An arginine stands out among the largely hydrophobic side chains of this site, on a helix-turn-helix domain-containing protein from Lactobacillus crispatus. Every structure and binding outcome here is computed, and none is measured.

Target: MTIGQALRKIRQNLDLTQKEMAANIVTRPFYAKVEAGKSRISADKLAAILFEHDVDITYFYQLLRATYTSKQKKIESDLNNKMEQAFNVGKIDEIESCYQEILSQSHSKILKLRAMISVAYLKNKLNQIDPKIKKDLFPGFKIEVQH

Starting minibinder, 75 residues: SPQYSDMVMEVLNEIADIVFDALVVEEAAKEGDKKGYKKALKKYEKDLNKFIKKYSDDPELLESAGAMMGDILNS

Positions up to 75 refer to the binder, and higher numbers to the target. The binder's first helix runs from Phe87 past that arginine, Arg114, to Phe138, while its third helix meets Tyr121, Leu126 and Ile129. Each mutant is compared with the parent, the best design so far.

## Position 9

Is the methionine 9 to phenylalanine mutant predicted to bind more strongly? Yes, and it becomes the parent. Like methionine, the ring lies against Met83, Glu84 and Phe87, but its broad, rigid face may fit them better. The pose also shifts, and Ser75 leaves Ile129.

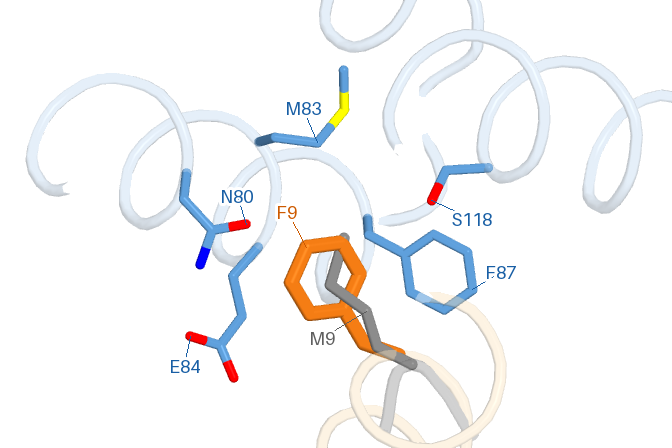
Methionine 9 to phenylalanine near Met83 and Phe87, with the old side chain gray, the new orange and target residues blue. The close-ups each come from a single predicted structure, whose polar contacts are dashed; a bond that most other predictions lack is treated as absent in the text.

## Positions 12, 26 and 27

Might leucine 12 to phenylalanine, glutamate 26 to phenylalanine and glutamate 27 to aspartate be expected to weaken binding? Yes, greatly. The mutant cannot be placed reliably. Leu12 nestles against Phe87 and Tyr121, where a ring may be too bulky, though no substitution is isolated.

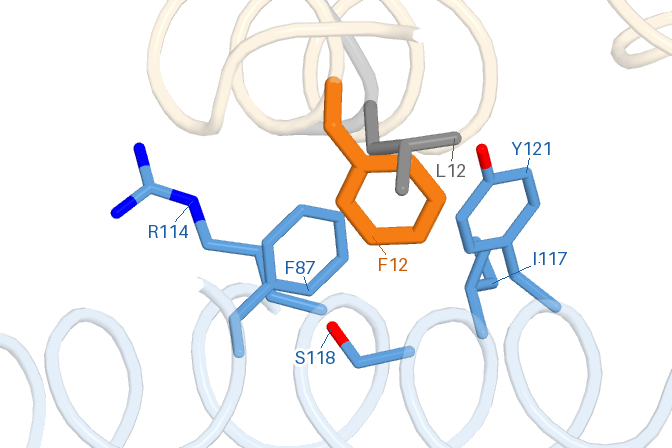
Leucine 12 to phenylalanine near Phe87 and Tyr121.

## Positions 5, 6 and 9

Do serine 5 to alanine, aspartate 6 to proline and phenylalanine 9 to glutamate strengthen predicted binding? No, it weakens sharply, and the pose is uncertain. Proline cannot make Asp6's hydrogen bond to Asn88, and Glu9 would put a like charge beside Glu84. Either could contribute.

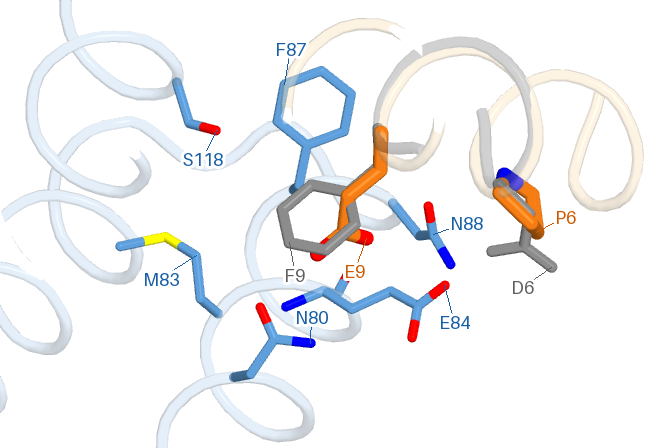
Phenylalanine 9 to glutamate and aspartate 6 to proline near Glu84 and Asn88, on the parent's pose.

## Position 75

Is the serine 75 to glutamine mutant worse in predicted binding? No, it is equivalent, and Ser75 stays. The terminal residue trades hydrogen bonds with Lys134 for others with the backbone of Leu126 and Ile129, apparently an even exchange.

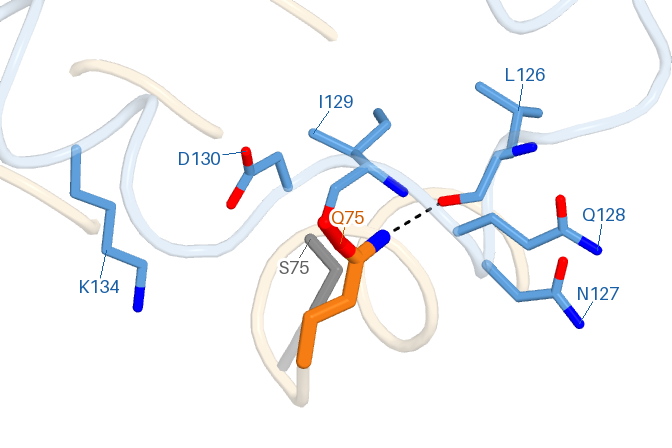
Serine 75 to glutamine near Leu126, Ile129 and Lys134.

## Position 27

What is the net effect of glutamate 27 to phenylalanine on predicted binding? Essentially none, so the parent stands. Glutamate only grazes Phe138, whereas the ring rests on Phe138 and Phe141, and Glu26 also reaches Phe141. The added contact does not explain the flat result.

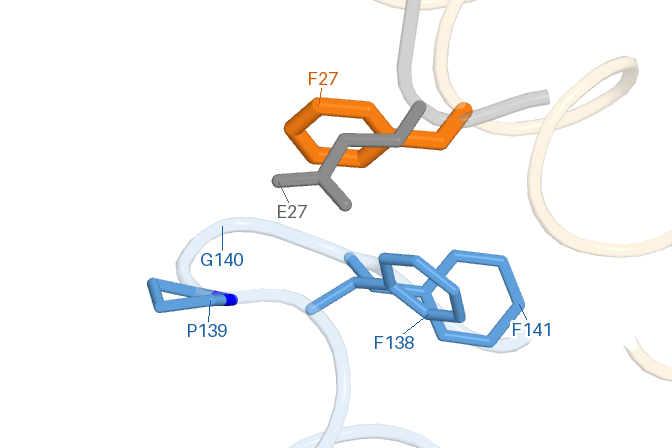
Glutamate 27 to phenylalanine near Phe138 and Phe141.

## Positions 17, 71 and 73

Is predicted binding up, down or flat after aspartate 17 to glutamate, aspartate 71 to tyrosine and leucine 73 to phenylalanine? Down. Glu17 keeps the salt bridge to Arg114 but leaves Ile110, and Tyr71 loses Leu126. These losses may outweigh Phe73's new backbone hydrogen bond to Lys134.

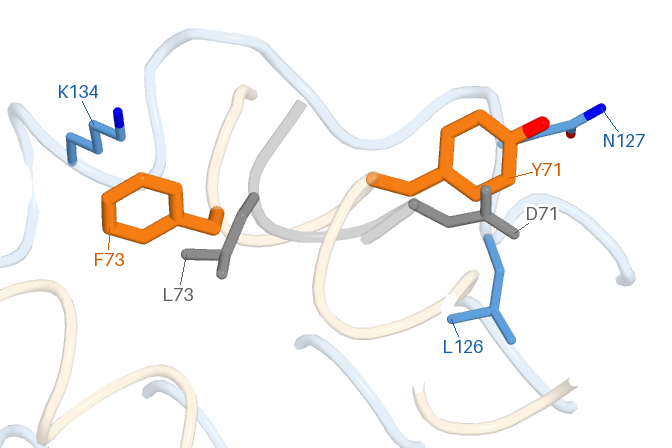
Aspartate 71 to tyrosine and leucine 73 to phenylalanine near Leu126, Asn127 and Lys134.

## Position 24

Is the valine 24 to alanine mutant predicted to bind more strongly? No, it appears comparable and is set aside. Valine only brushes Phe138, so losing that contact probably costs little. Glu26 meanwhile reaches Phe141.

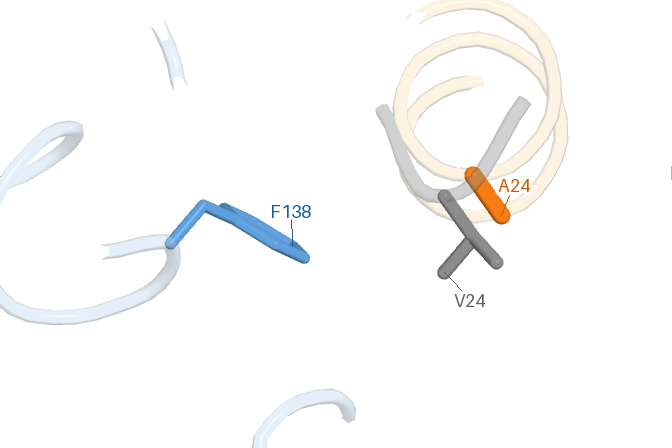
Valine 24 to alanine near Phe138.

## Positions 8, 12 and 20

Might valine 8 to alanine, leucine 12 to tryptophan and phenylalanine 20 to valine be expected to impair binding? Yes, severely, with no dependable pose. Tryptophan may crowd Phe87 and Tyr121, while the smaller residues offer less hydrophobic surface, notably where Phe20 covers Ile110, Leu113 and Phe138.

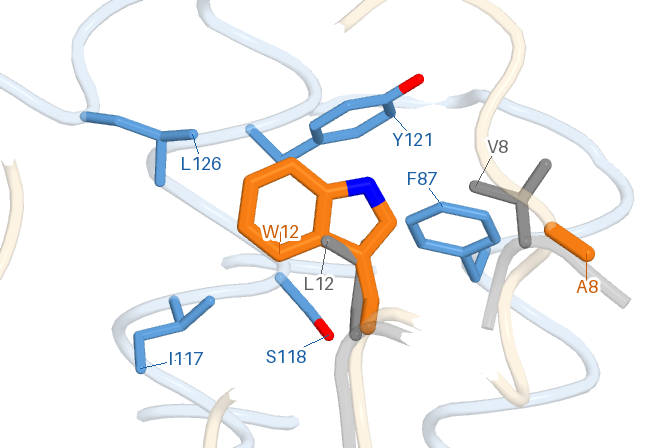
Leucine 12 to tryptophan and valine 8 to alanine near Phe87 and Tyr121, on the parent's pose.

## Positions 16, 20 and 24

Do alanine 16 to tyrosine, phenylalanine 20 to tryptophan and valine 24 to tyrosine bring stronger predicted binding? No, it falls steeply, and the binder's placement is unclear. Ala16 sits against Arg114, and enlarging successive turns of this helix may hold it off the target.

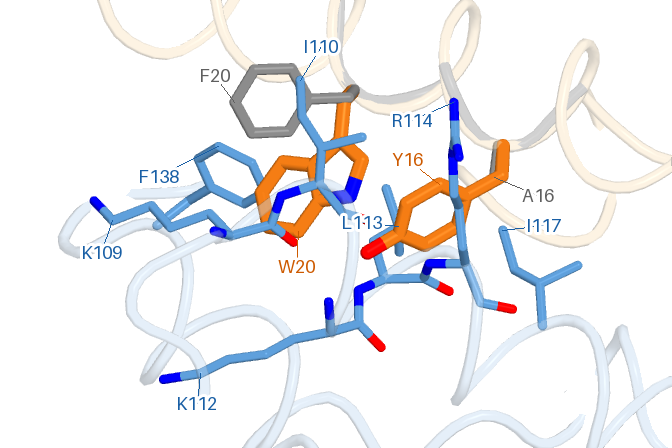
Phenylalanine 20 to tryptophan and alanine 16 to tyrosine near Leu113 and Arg114, on the parent's pose.

## Positions 9, 17 and 73

Is predicted binding worse with phenylalanine 9 to leucine, aspartate 17 to glutamate and leucine 73 to tyrosine? Yes, much worse. Losing the ring beside Phe87 or lengthening Arg114's partner could matter, but without a trustworthy pose the cause stays open.

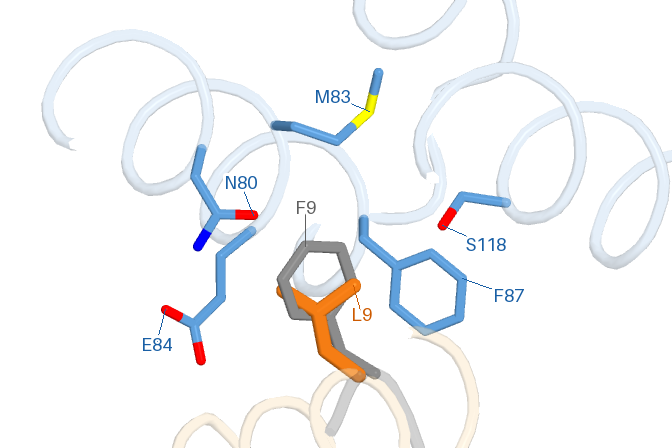
Phenylalanine 9 to leucine near Met83 and Phe87, on the parent's pose.

## Positions 4, 24 and 27

What is the net effect of tyrosine 4 to phenylalanine, valine 24 to alanine and glutamate 27 to phenylalanine? A predicted gain, and all three carry forward. Ala24 now settles against Phe138, and Phe27 spans Phe138, Gly140 and Phe141. Leu23 reaches Lys134, while Glu26 forms a salt bridge with that lysine and touches Phe141.

The substitutions at 24 and 27 are each neutral alone, so they may cooperate, with alanine letting the helix approach more closely. Position 4 makes no lasting target contact, but an indirect contribution remains possible.

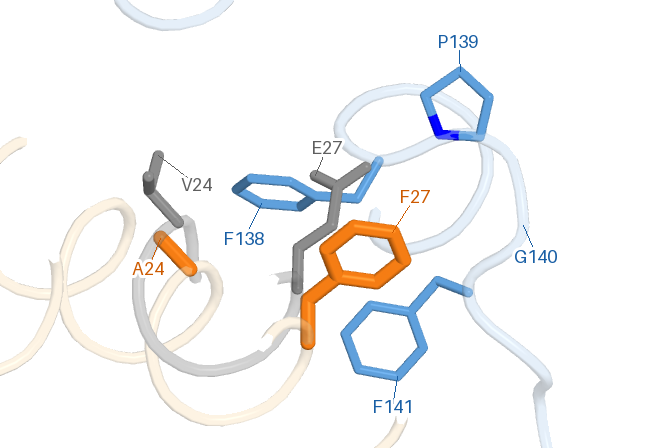
Glutamate 27 to phenylalanine and valine 24 to alanine near Phe138 and Phe141.

## Positions 9, 20 and 75

Is predicted binding up, down or flat after phenylalanine 9 to tryptophan, phenylalanine 20 to proline and serine 75 to asparagine? Far down. Trp9 keeps its neighbours, but Pro20 retains only Leu113 and may distort the helix. Asn75 also loses serine's hold on the target loop.

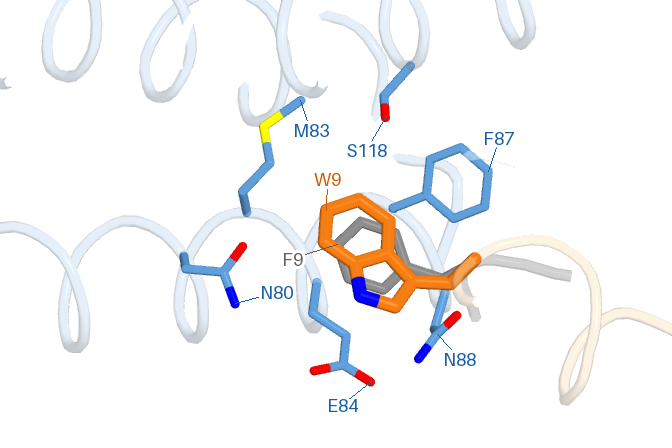
Phenylalanine 9 to tryptophan near Met83, Glu84 and Phe87.

## Positions 8, 20 and 23

Are valine 8 to histidine, phenylalanine 20 to valine and leucine 23 to glutamine predicted to strengthen binding? No, it appears far weaker, with no reliable pose. Each shrinks a hydrophobic side chain or makes it polar, plausibly a poor match for Phe87, Leu113 and Phe138.

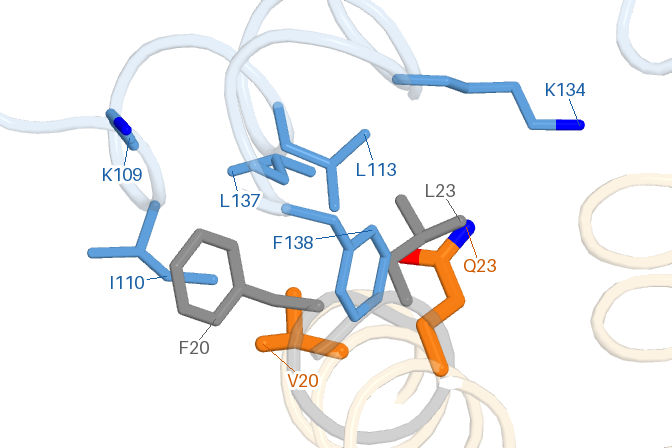
Phenylalanine 20 to valine and leucine 23 to glutamine near Leu113 and Phe138.

## Position 75 again

Might serine 75 to glutamine be expected to weaken this parent's binding? No, binding should be similar, and the parent is retained. Serine hydrogen bonds to the backbone of Leu126 and Asn127, and glutamine to that of Asn127, Gln128 and Ile129. Either seems to suit this loop.

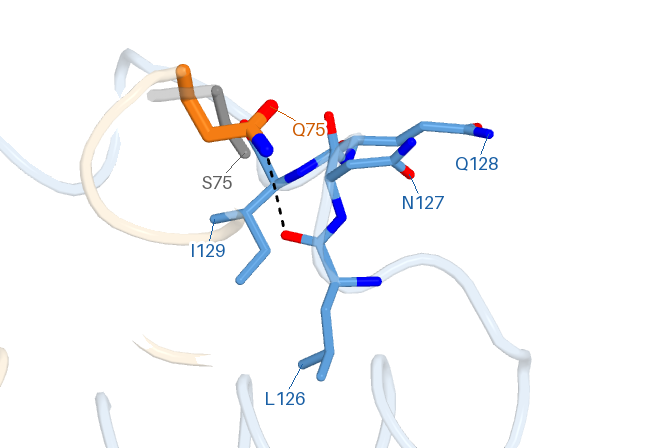
Serine 75 to glutamine near Asn127, Gln128 and Ile129.

## Position 26

Does glutamate 26 to arginine bring stronger predicted binding? No, it weakens greatly. The salt bridge to Lys134 disappears and contact with Phe141 fades. Further away, Asp71, Ile72 and Ser75 lose Leu126, although Ser75 gains hydrogen bonds to Lys134. This lone substitution suggests that the charge facing Lys134 helps seat the binder.

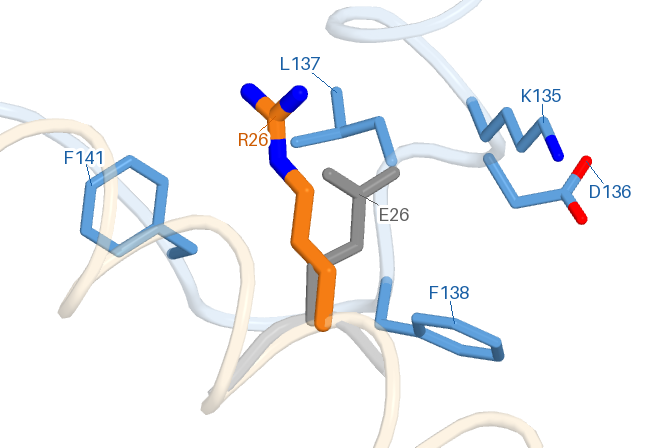
Glutamate 26 to arginine near Phe138 and Phe141, with the parent laid onto the mutant's pose.

## Positions 9, 20 and 26

Is predicted binding worse with phenylalanine 9 to tyrosine, phenylalanine 20 to tyrosine and glutamate 26 to aspartate? Yes. Both tyrosines keep the old contacts, and Tyr9 adds a hydrogen bond to Asn80. Asp26, however, loses the Lys134 salt bridge and most contact with Phe141, making its shorter reach a likely cause.

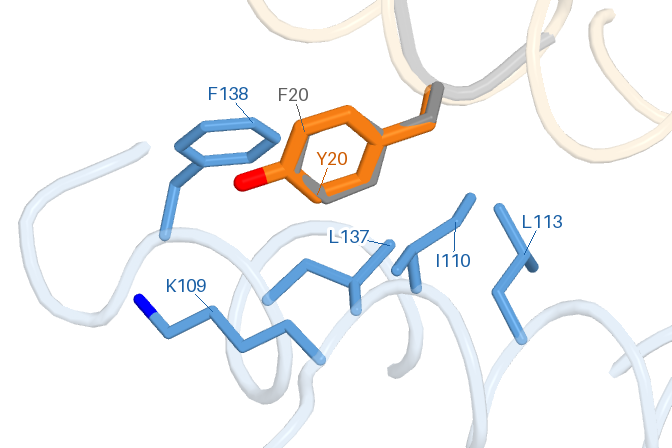
Phenylalanine 20 to tyrosine near Ile110, Leu113 and Phe138.

## Positions 16, 17 and 23

What is the net effect of alanine 16 to tryptophan, aspartate 17 to asparagine and leucine 23 to arginine? A large predicted loss, leaving the pose unresolved. Tryptophan may crowd Leu113 and Arg114, asparagine cannot form the salt bridge, and arginine would bring positive charge toward Lys134.

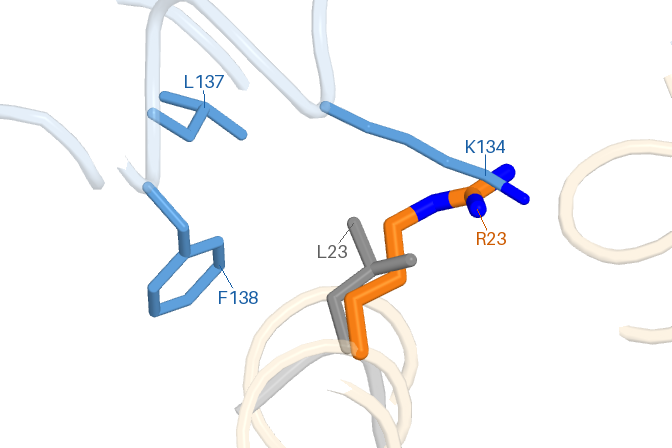
Leucine 23 to arginine near Lys134 and Phe138, on the parent's pose.

## Positions 7, 20 and 75

Is predicted binding up, down or flat after methionine 7 to leucine, phenylalanine 20 to tyrosine and serine 75 to glutamine? Up, and this mutant becomes the parent. Tyr20 leaves Lys109 but keeps Ile110, Leu113, Leu137 and Phe138. Gln75, neutral alone, lies along Asn127 and Gln128 and hydrogen bonds to the backbone of Leu126 and Ile129. Position 7 stays off the target. The contacts single out no cause.

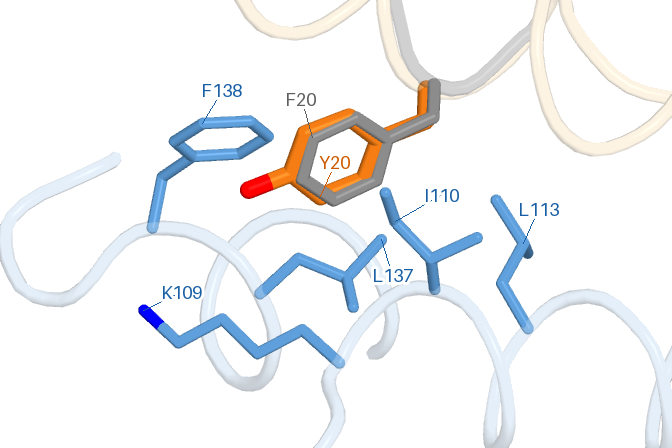
Phenylalanine 20 to tyrosine near Lys109, Leu113 and Leu137.

## Positions 3, 71 and 72

Are glutamine 3 to lysine, aspartate 71 to glutamine and isoleucine 72 to leucine predicted to strengthen binding? No, it appears much weaker. Position 3 remains outside the interface, Gln71 keeps aspartate's neighbours, and Tyr20 regains Lys109. Leu72 loses Leu126, hinting that isoleucine's shape matters, though this hardly explains so large a drop.

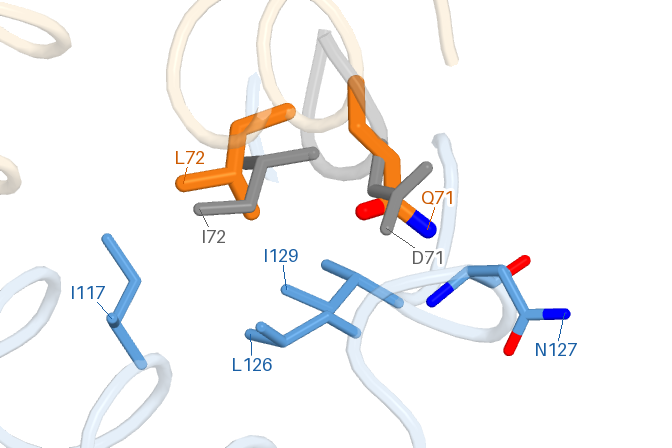
Isoleucine 72 to leucine and aspartate 71 to glutamine near Ile117, Leu126 and Ile129.

## What the predictions favor

The best design carries Phe4, Leu7, Phe9, Tyr20, Ala24, Phe27 and Gln75, and is predicted to bind far better than the start, with a confidently modelled interface.

Final sequence: SPQFSDLVFEVLNEIADIVYDALAVEFAAKEGDKKGYKKALKKYEKDLNKFIKKYSDDPELLESAGAMMGDILNQ

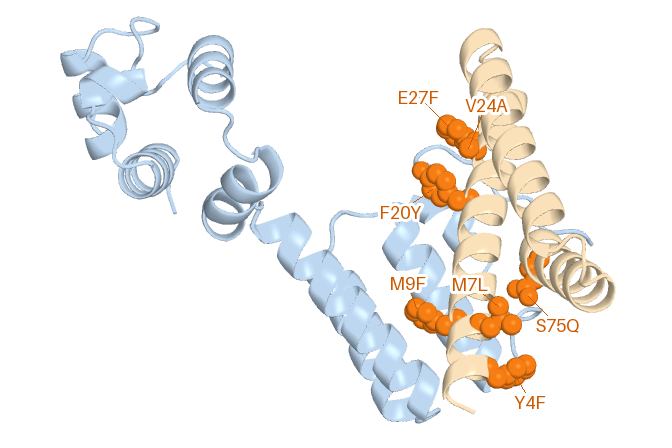
The final complex, with the target pale blue, the binder pale orange and substituted side chains as orange spheres.

The predictions favor a long hydrophobic helix face: phenylalanine at 9 against Met83 and Phe87, moderate aliphatic residues at 8 and 12 against Phe87 and Tyr121, and phenylalanine or tyrosine at 20 over Ile110 and Leu113. Leu23, a small residue at 24 and a ring at 27 together cover Phe138 and Phe141.

Acids belong opposite the target's positive charges, with aspartate at 17 for Arg114 and glutamate at 26 for Lys134. Ile72 fits among Ile117, Leu126 and Ile129, and serine or glutamine at 75 binds the nearby backbone.

The clearest thing to avoid is arginine at 26. Evidence from combined substitutions also argues against shortening that acid, adding bulk at 12 or 16, removing the ring at 20, placing proline in the first helix, and making 8, 9 or 23 polar.